Designing a minibinder against a Dactylosporangium protein

The target is a polyketide cyclase/dehydrase/lipid transport protein from Dactylosporangium, or possibly one domain of it. Its site combines a hydrophobic stretch of helix with nearby loops, bordered by positively charged side chains.

Target sequence: MTVDFRDTITIAAPAAVAGDIMKAVQEWPSWTASVSSAVRSRSGPLTVGETVVVTQPKLRPATWTVTEVGAGGFEWRSDSAPGVRNVGGHWASDNGDGTCTAELTLSFAGPLARVVTLLYSRLIRRYIRMEAEGLKRAAEAAAQTS

Starting binder, 78 residues: HNETPEEREERKERRLREIKAAPSGEIEEFERRELAALEENGKSTEANRERVEKLARAAQEFVEENAEEAVEDMMEDD

Computed backbone of the complex, before any changes:
């Protein structure tokens, strides 16, 4: 069983700019109120296999393991809920006109995925929207100064 | 708006029951379905039943531990 959440946003900046901002996960509290802290297990470029402890308002801390990194973003996974695996996708792609589209996804898989989504769907949708809008603001500001 | 602390606590308790009902029912249905499947397939060993029951207990604990925070968020929007 899989339950998916998805949001997209058009950003007046290149995908590489948005991707770099998303990959700087330790800086997320500076541009989205949906993240209170993100503590990485290592320094340097975001690396497959590293863990990040993320704290969000109204949620218990979650440990995310980075599973993919690319120029336009990254993916991570967490097994913080019984019988449920969470996968977060964070990808930006160029539109061909100097803008990009960022796609933010969160999927819940496993026999008890509906338990998490029945409890948290409202908060999940709100946080994904806050992340998308904060990313847009940060990426557009960064593009203007470069 | 003149809600007393006692009225707010009663409203919170009602919201807690409401927000937990569907997740808890999902867990109960999962447990019933899995235990029935073990019996139907001739795999209802003590170890297999305990595995299913332990996962269901862990999921109910998860709901209890996290429902309070979810309700506080909803109460702020009332």
């Amino acid at each position: 069983m899989t339950v998916d959440f998805r949001d997209t946003i058009t950003i007046a900046a290149p995908a590489a700019v948005a991707g770099d901002i998303m990959k700087a996960v330790q800086e997320w509290p500076s541009w989205t109120a949906s993240v209170s802290s993100a503590v990485r297990s290592r320094s340097g470029p975001l690396t497959v296999g590293e863990t990040v402890v993320v704290t969000q308002p109204k949620l218990r801390p979650a440990t995310w393991t980075v599973t993919e990194v690319g120029a336009g973003g990254f993916e991570w996974r967490s097994d913080s809920a019984p019988g449920v695996r969470n996968v977060g996708g964070h990808w930006a792609s160029d539109n061909g006109d100097g803008t990009c589209t960022a796609e933010l996804t969160l999927s819940f898989a496993g026999p008890l995925a509906r338990v998490v989504t029945l409890l948290y769907s409202r908060l999940i949708r709100r946080y994904i929207r806050m992340e998308a809008e904060g990313l847009k603001r940060a990426a557009e500001a960064a593009a203007q100064t470069s | 708006h003149n809600e007393t602390p006692e009225e707010r606590e009663e409203r919170k308790e009602r919201r807690l029951r409401e927000i937990k009902a569907a997740p808890s029912g999902e867990i109960e249905e999962f447990e019933r379905r899995e235990l029935a499947a073990l019996e139907e397939n001739g795999k209802s060993t003590e170890a297999n039943r305990e595995r299913v029951e332990k996962l269901a207990r862990a999921a109910q604990e998860f709901v209890e531990e996290n429902a309070e925070e979810a309700v506080e968020d909803m109460m702020e929007d009332d």

All structures and outcomes here are computed, and none is confirmed by experiment. Each trial mutates the running best, initially the starting binder, and only improvements are carried forward.

Is I19L+E65I worth pursuing for binding? No, predicted binding is about unchanged. Leucine at 19 meets target L119 as isoleucine does, while I65 gives up the salt bridge to target R60. That bridge appears dispensable.

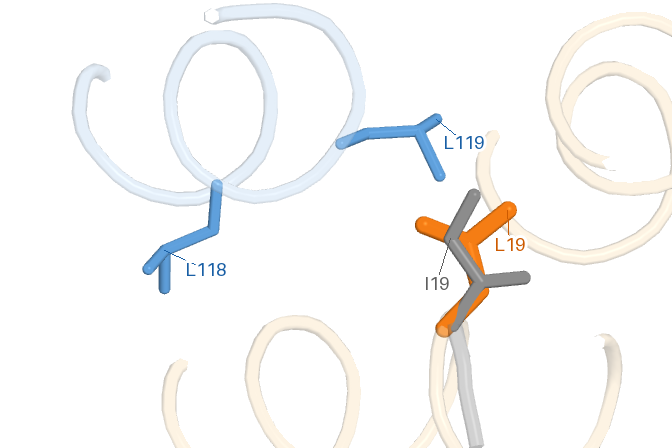
I19L beside target L118 and L119, with the old side chain gray, the new one orange and target residues blue. These views use one predicted model apiece and draw its polar contacts as dashes; the discussion ignores those that don't recur across predictions.

What is the binding consequence of E26W+N66W? Predicted binding is greatly reduced. The tryptophans find hydrophobic neighbours, but position 26 loses its salt bridge to target R114 and position 66 its hydrogen bond to target Y120. Binder D73 also parts from target K58 and R126. Bulk seems a poor substitute for these polar pairings, though either mutation could be responsible.

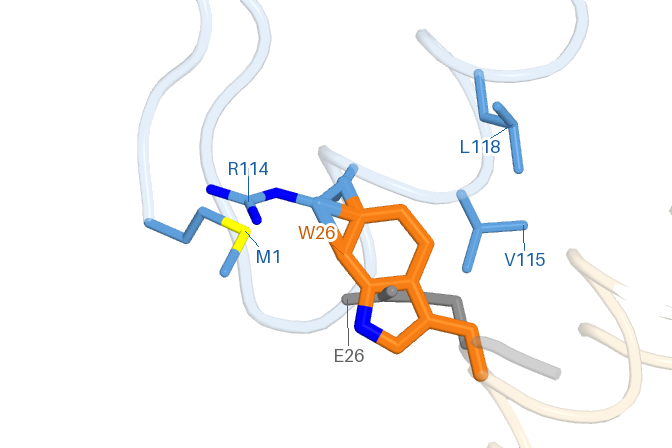
E26W near target R114, V115 and L118.

If A22E+P23L is introduced, does binding go down? No, it is predicted to hold steady. E22 adds a salt bridge to target R114, and L23 keeps proline's contacts with target V115, L118 and L119. Losses elsewhere may offset the gain, as binder F62 leaves target V116 and binder N66 leaves target Y120.

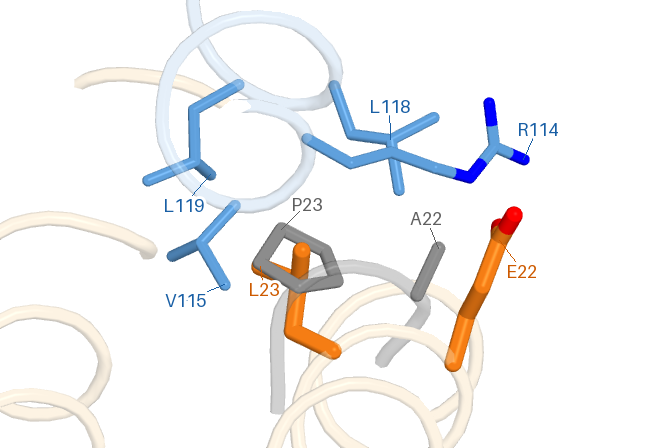
A22E and P23L with target R114, V115, L118 and L119.

Does A59G+F62W bind the target more tightly than the running best does? Yes, it is predicted to, and it becomes the running best. F62 rests against target A81, P82 and V116, and the larger tryptophan also reaches target V115, L119 and Y120. Position 59 only grazes the target in either form. A broad ring spanning this hydrophobic patch is the likely benefit, although this trial cannot separate the mutations.

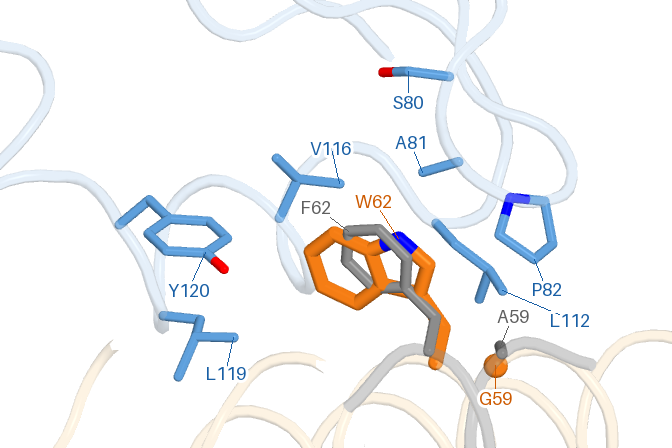
A59G and F62W among target A81, P82, L112, V116, L119 and Y120.

Does P23L+E72R improve recognition of the target? No, modelled recognition worsens. L23 adds target V115 to the L118 and L119 contacts that proline now makes, but binder I19, A22 and E26 lose contacts along that same helix. R72 loses glutamate's marginal approach to target K58. Local rearrangement or an unfavorable positive charge could explain the decline.

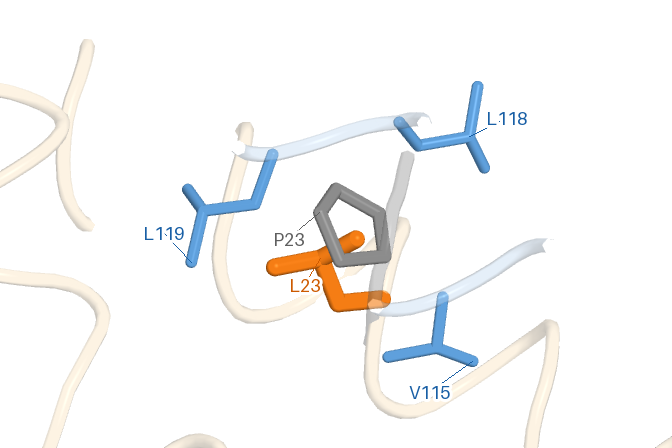
P23L against target V115, L118 and L119.

What does R8F+D77T do to the interaction? Nothing notable, as the computed interaction holds. Position 8 has no lasting target contact before or after. T77 trades salt bridges with target R122 and R126 for a hydrogen bond to R122, suggesting that this end of the binder can spare a charge.

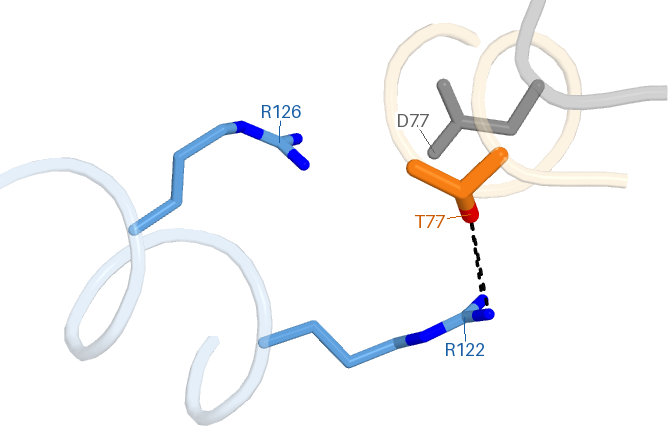
D77T beside target R122 and R126.

Is L55W+A58Y worth pursuing for binding? No, it is predicted to bind far worse. W55 keeps leucine's contacts with target P82, P111 and L112 and adds G83, while Y58 meets target P82 as alanine does. However, binder F30 loses target L112, and binder W62 loses target P82. The new rings may crowd their neighbours away from these loops.

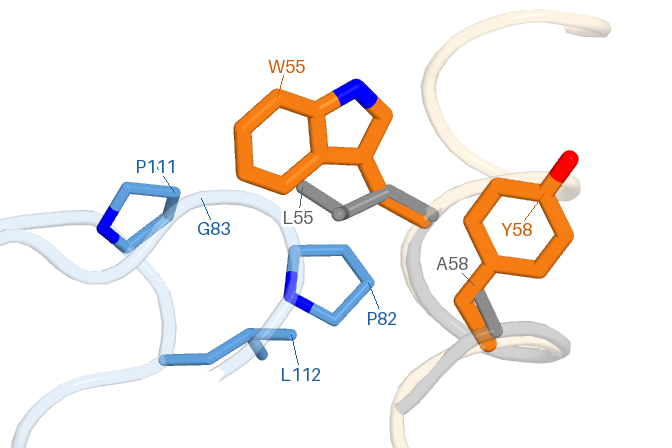
L55W and A58Y with target P82, G83, P111 and L112.

What is the binding consequence of E29A+W62F? Predicted binding is reduced. Neither residue at 29 engages the target steadily. Phenylalanine at 62 retains target A81, P82, V116 and L119 but no longer reaches V115 or Y120. With binder G59 still present, this supports tryptophan as the main source of the earlier gain.

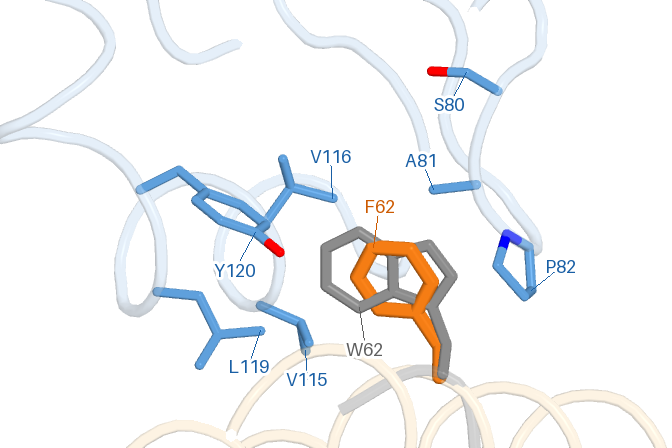
W62F among target A81, P82, V115, V116, L119 and Y120.

If G59A+W62F+M74W is introduced, does binding go down? Yes, it drops in the prediction. Position 59 stays at the margin, and F62 again misses target V115 and Y120. Where M74 only brushes target R122, W74 hydrogen-bonds to the backbone of target L119. That bond apparently cannot make up for the smaller ring at 62 and contacts lost elsewhere.

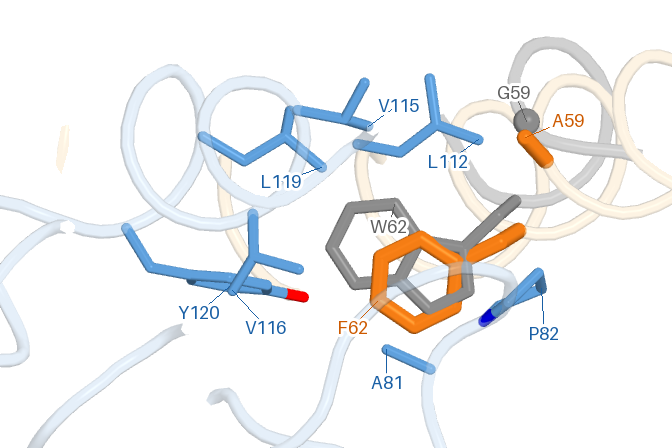
G59A and W62F near target P82, L112, V115, V116, L119 and Y120.

Does P23L+E72R+D77T bind more tightly than the running best does? No, it is expected to bind less tightly. L23 again gains target V115 while its neighbours lose contacts, and R72 does not engage the target. T77 gives up the bridges to target R122 and R126. The result resembles P23L+E72R, so threonine seems to make little difference.

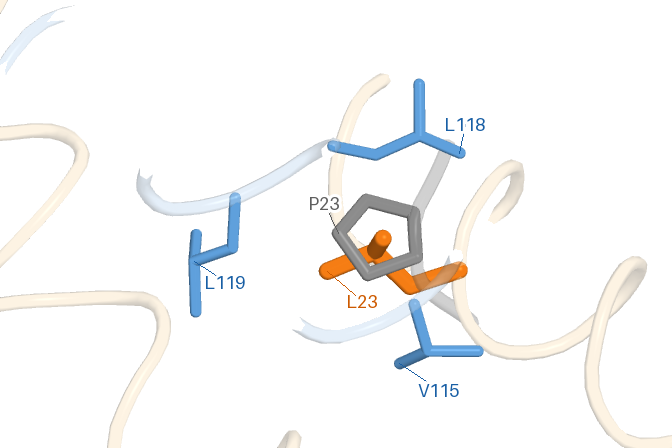
P23L beside target V115, L118 and L119.

Does L55V+V63T improve recognition of the target? No, predicted recognition worsens sharply. The shorter valine keeps target L112 but loses P82 and P111, suggesting that leucine's reach links these loops. Position 63 skims target V115 either way, though making it polar may carry a cost that the contacts do not show.

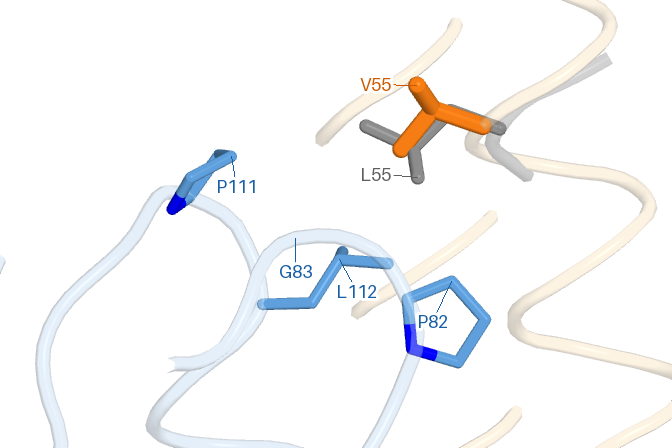
L55V with target P82, G83, P111 and L112.

What does E29A+D77T do to the interaction? The modelled interaction stays about the same. Position 29 remains out of steady contact, and T77 replaces aspartate's salt bridges by leaning on target R122 and hydrogen-bonding to it. E29A looks harmless here, which points further to W62F as the liability in E29A+W62F.

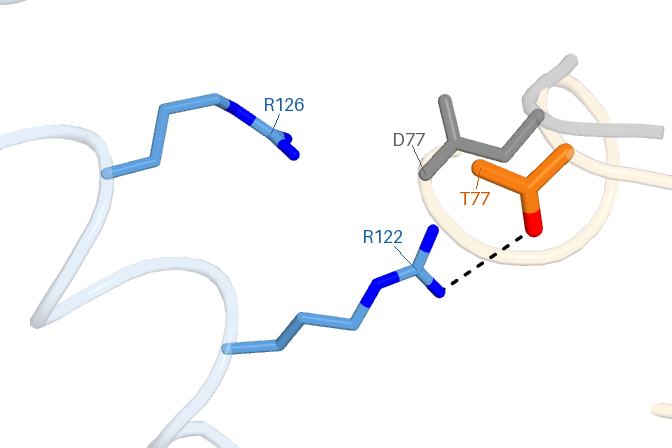
D77T near target R122 and R126.

Is I19V+L55V+D77W worth pursuing for binding? No, predicted binding is worse. V19 still touches target L119, and W77 lies against target R122 without aspartate's salt bridges. V55 again loses target P82 and P111, making it the likeliest cause. The contacts do not clearly explain why the decline is milder than with L55V+V63T.

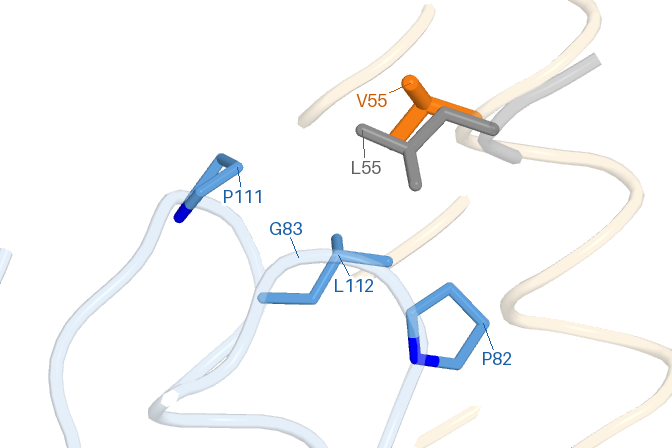
L55V beside target P82, G83, P111 and L112.

What is the binding consequence of P23F+E69Y+M74Y? Computed binding is much reduced. F23 keeps proline's partners, target L118 and L119. Y69 settles against target K58, L59 and R60, which glutamate only skirts, and position 74 stays peripheral. Meanwhile binder I19, A22 and E26 lose contacts with the target helix, perhaps displaced by F23, although no mutation is isolated.

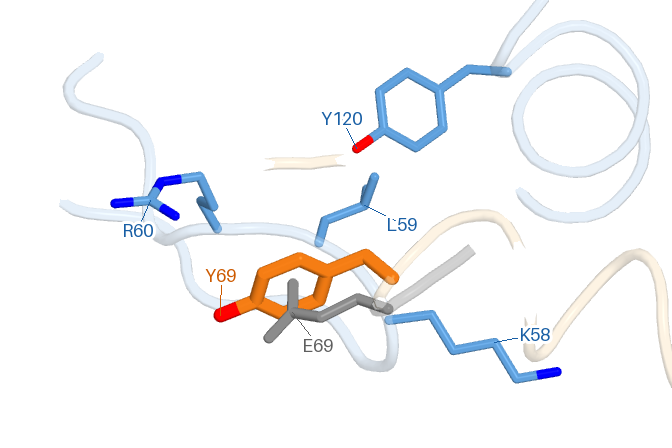
E69Y with target K58, L59, R60 and Y120.

If I27M+A67V+M74D is introduced, does binding go down? Yes, predicted binding falls steeply, and the binder cannot be placed reliably on the target. In the running best, I27 sits against target V115, while A67 and M74 lightly touch target L119 and R122, respectively. The mutations might disturb the binder's own packing, but there are no trustworthy new contacts to explain the result.

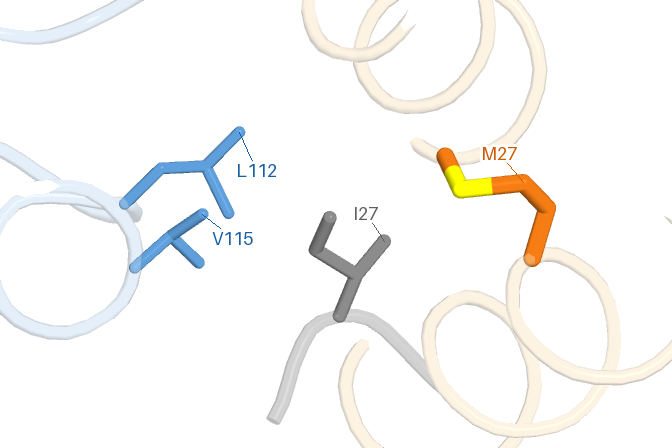
I27M near target L112 and V115, with the variant laid onto the earlier design's pose.

Does P23R+N66Q bind more tightly than the running best does? No, it is modelled to bind far less tightly. R23 brings a charge to a hydrophobic patch, gaining target V115 but losing L119, and binder I19, A22 and E26 shed contacts. Q66 still hydrogen-bonds to target Y120 but lacks the additional backbone hydrogen bond seen with N66. Either change could contribute.

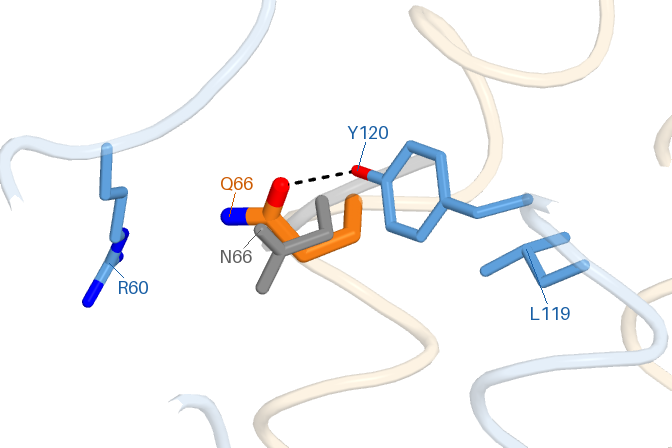
N66Q near target R60, L119 and Y120.

Does F30L+D77R improve recognition of the target? No, predicted recognition is essentially unaffected. L30 preserves phenylalanine's contacts with target P111 and L112, so a ring seems unnecessary there. R77 abandons the salt bridges and puts a positive charge near target R126, further suggesting that position 77 is permissive.

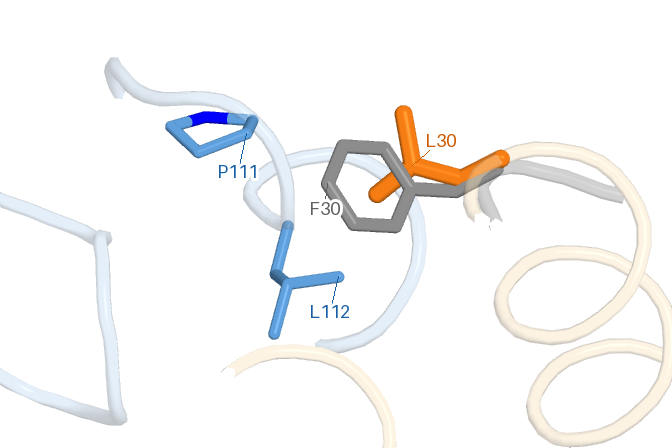
F30L against target P111 and L112.

What does A22L+P23L+E34A do to the interaction? It tightens the predicted interaction and becomes the running best. L22 offers target L118 a larger hydrophobic side chain than alanine, and L23 adds target V115. Position 34 makes no steady contact either way. Binder I19, E26 and N66 lose some packing, which the paired leucines may outweigh. Since P23L brings no improvement in its other combinations, the gain probably depends on A22L, E34A or both.

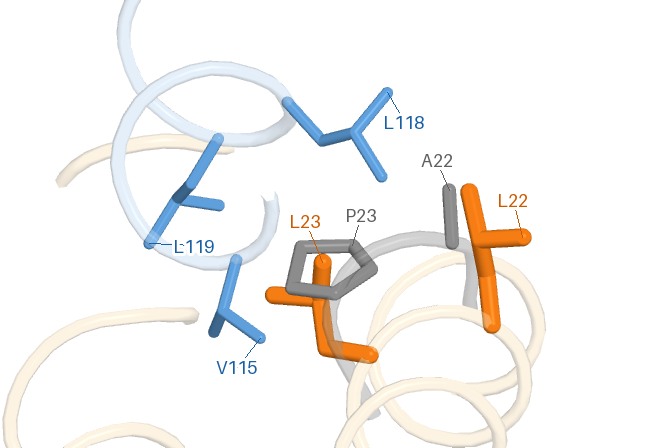
A22L and P23L against target V115, L118 and L119.

The overall best carries A22L+P23L+E34A+A59G+F62W. It is predicted to bind far better than the start, with a confidently modelled interface.

Final sequence: HNETPEEREERKERRLREIKALLSGEIEEFERRALAALEENGKSTEANRERVEKLARAGQEWVEENAEEAVEDMMEDD

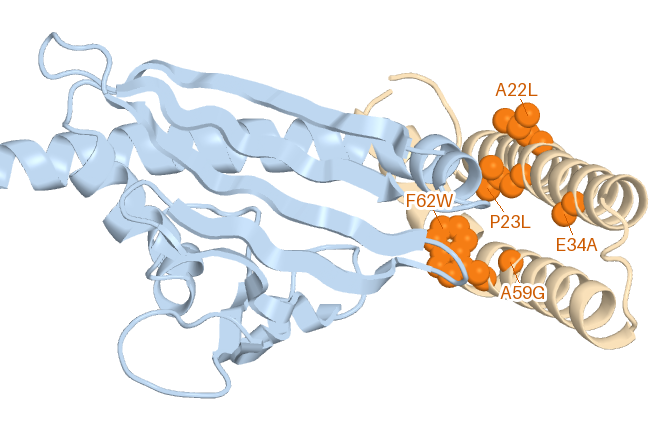
The whole final complex, with the target pale blue, the binder pale orange and side chains that differ from the start as orange spheres.

The predictions favor a binder with a well-fitted hydrophobic center. Tryptophan at 62 spans from target A81 and P82 to the helix bearing V115, V116, L119 and Y120. Leucine at 55 links target P82, P111 and L112, and leucines at 22 and 23 together cover target V115, L118 and L119. Binder I27 and either phenylalanine or leucine at 30 complete this surface.

Around it, the predictions favor keeping binder E26 paired with target R114 and binder N66 hydrogen-bonded to target Y120. Binder D73 and E76 complement the positive rim but are untested, while the charges at 65 and 77 appear optional. Judging from combined mutations, the changes to avoid are a smaller ring at 62, valine at 55, large rings at 55 and 58 or at 26 and 66, phenylalanine or arginine at 23, arginine at 72, and the I27M+A67V+M74D combination.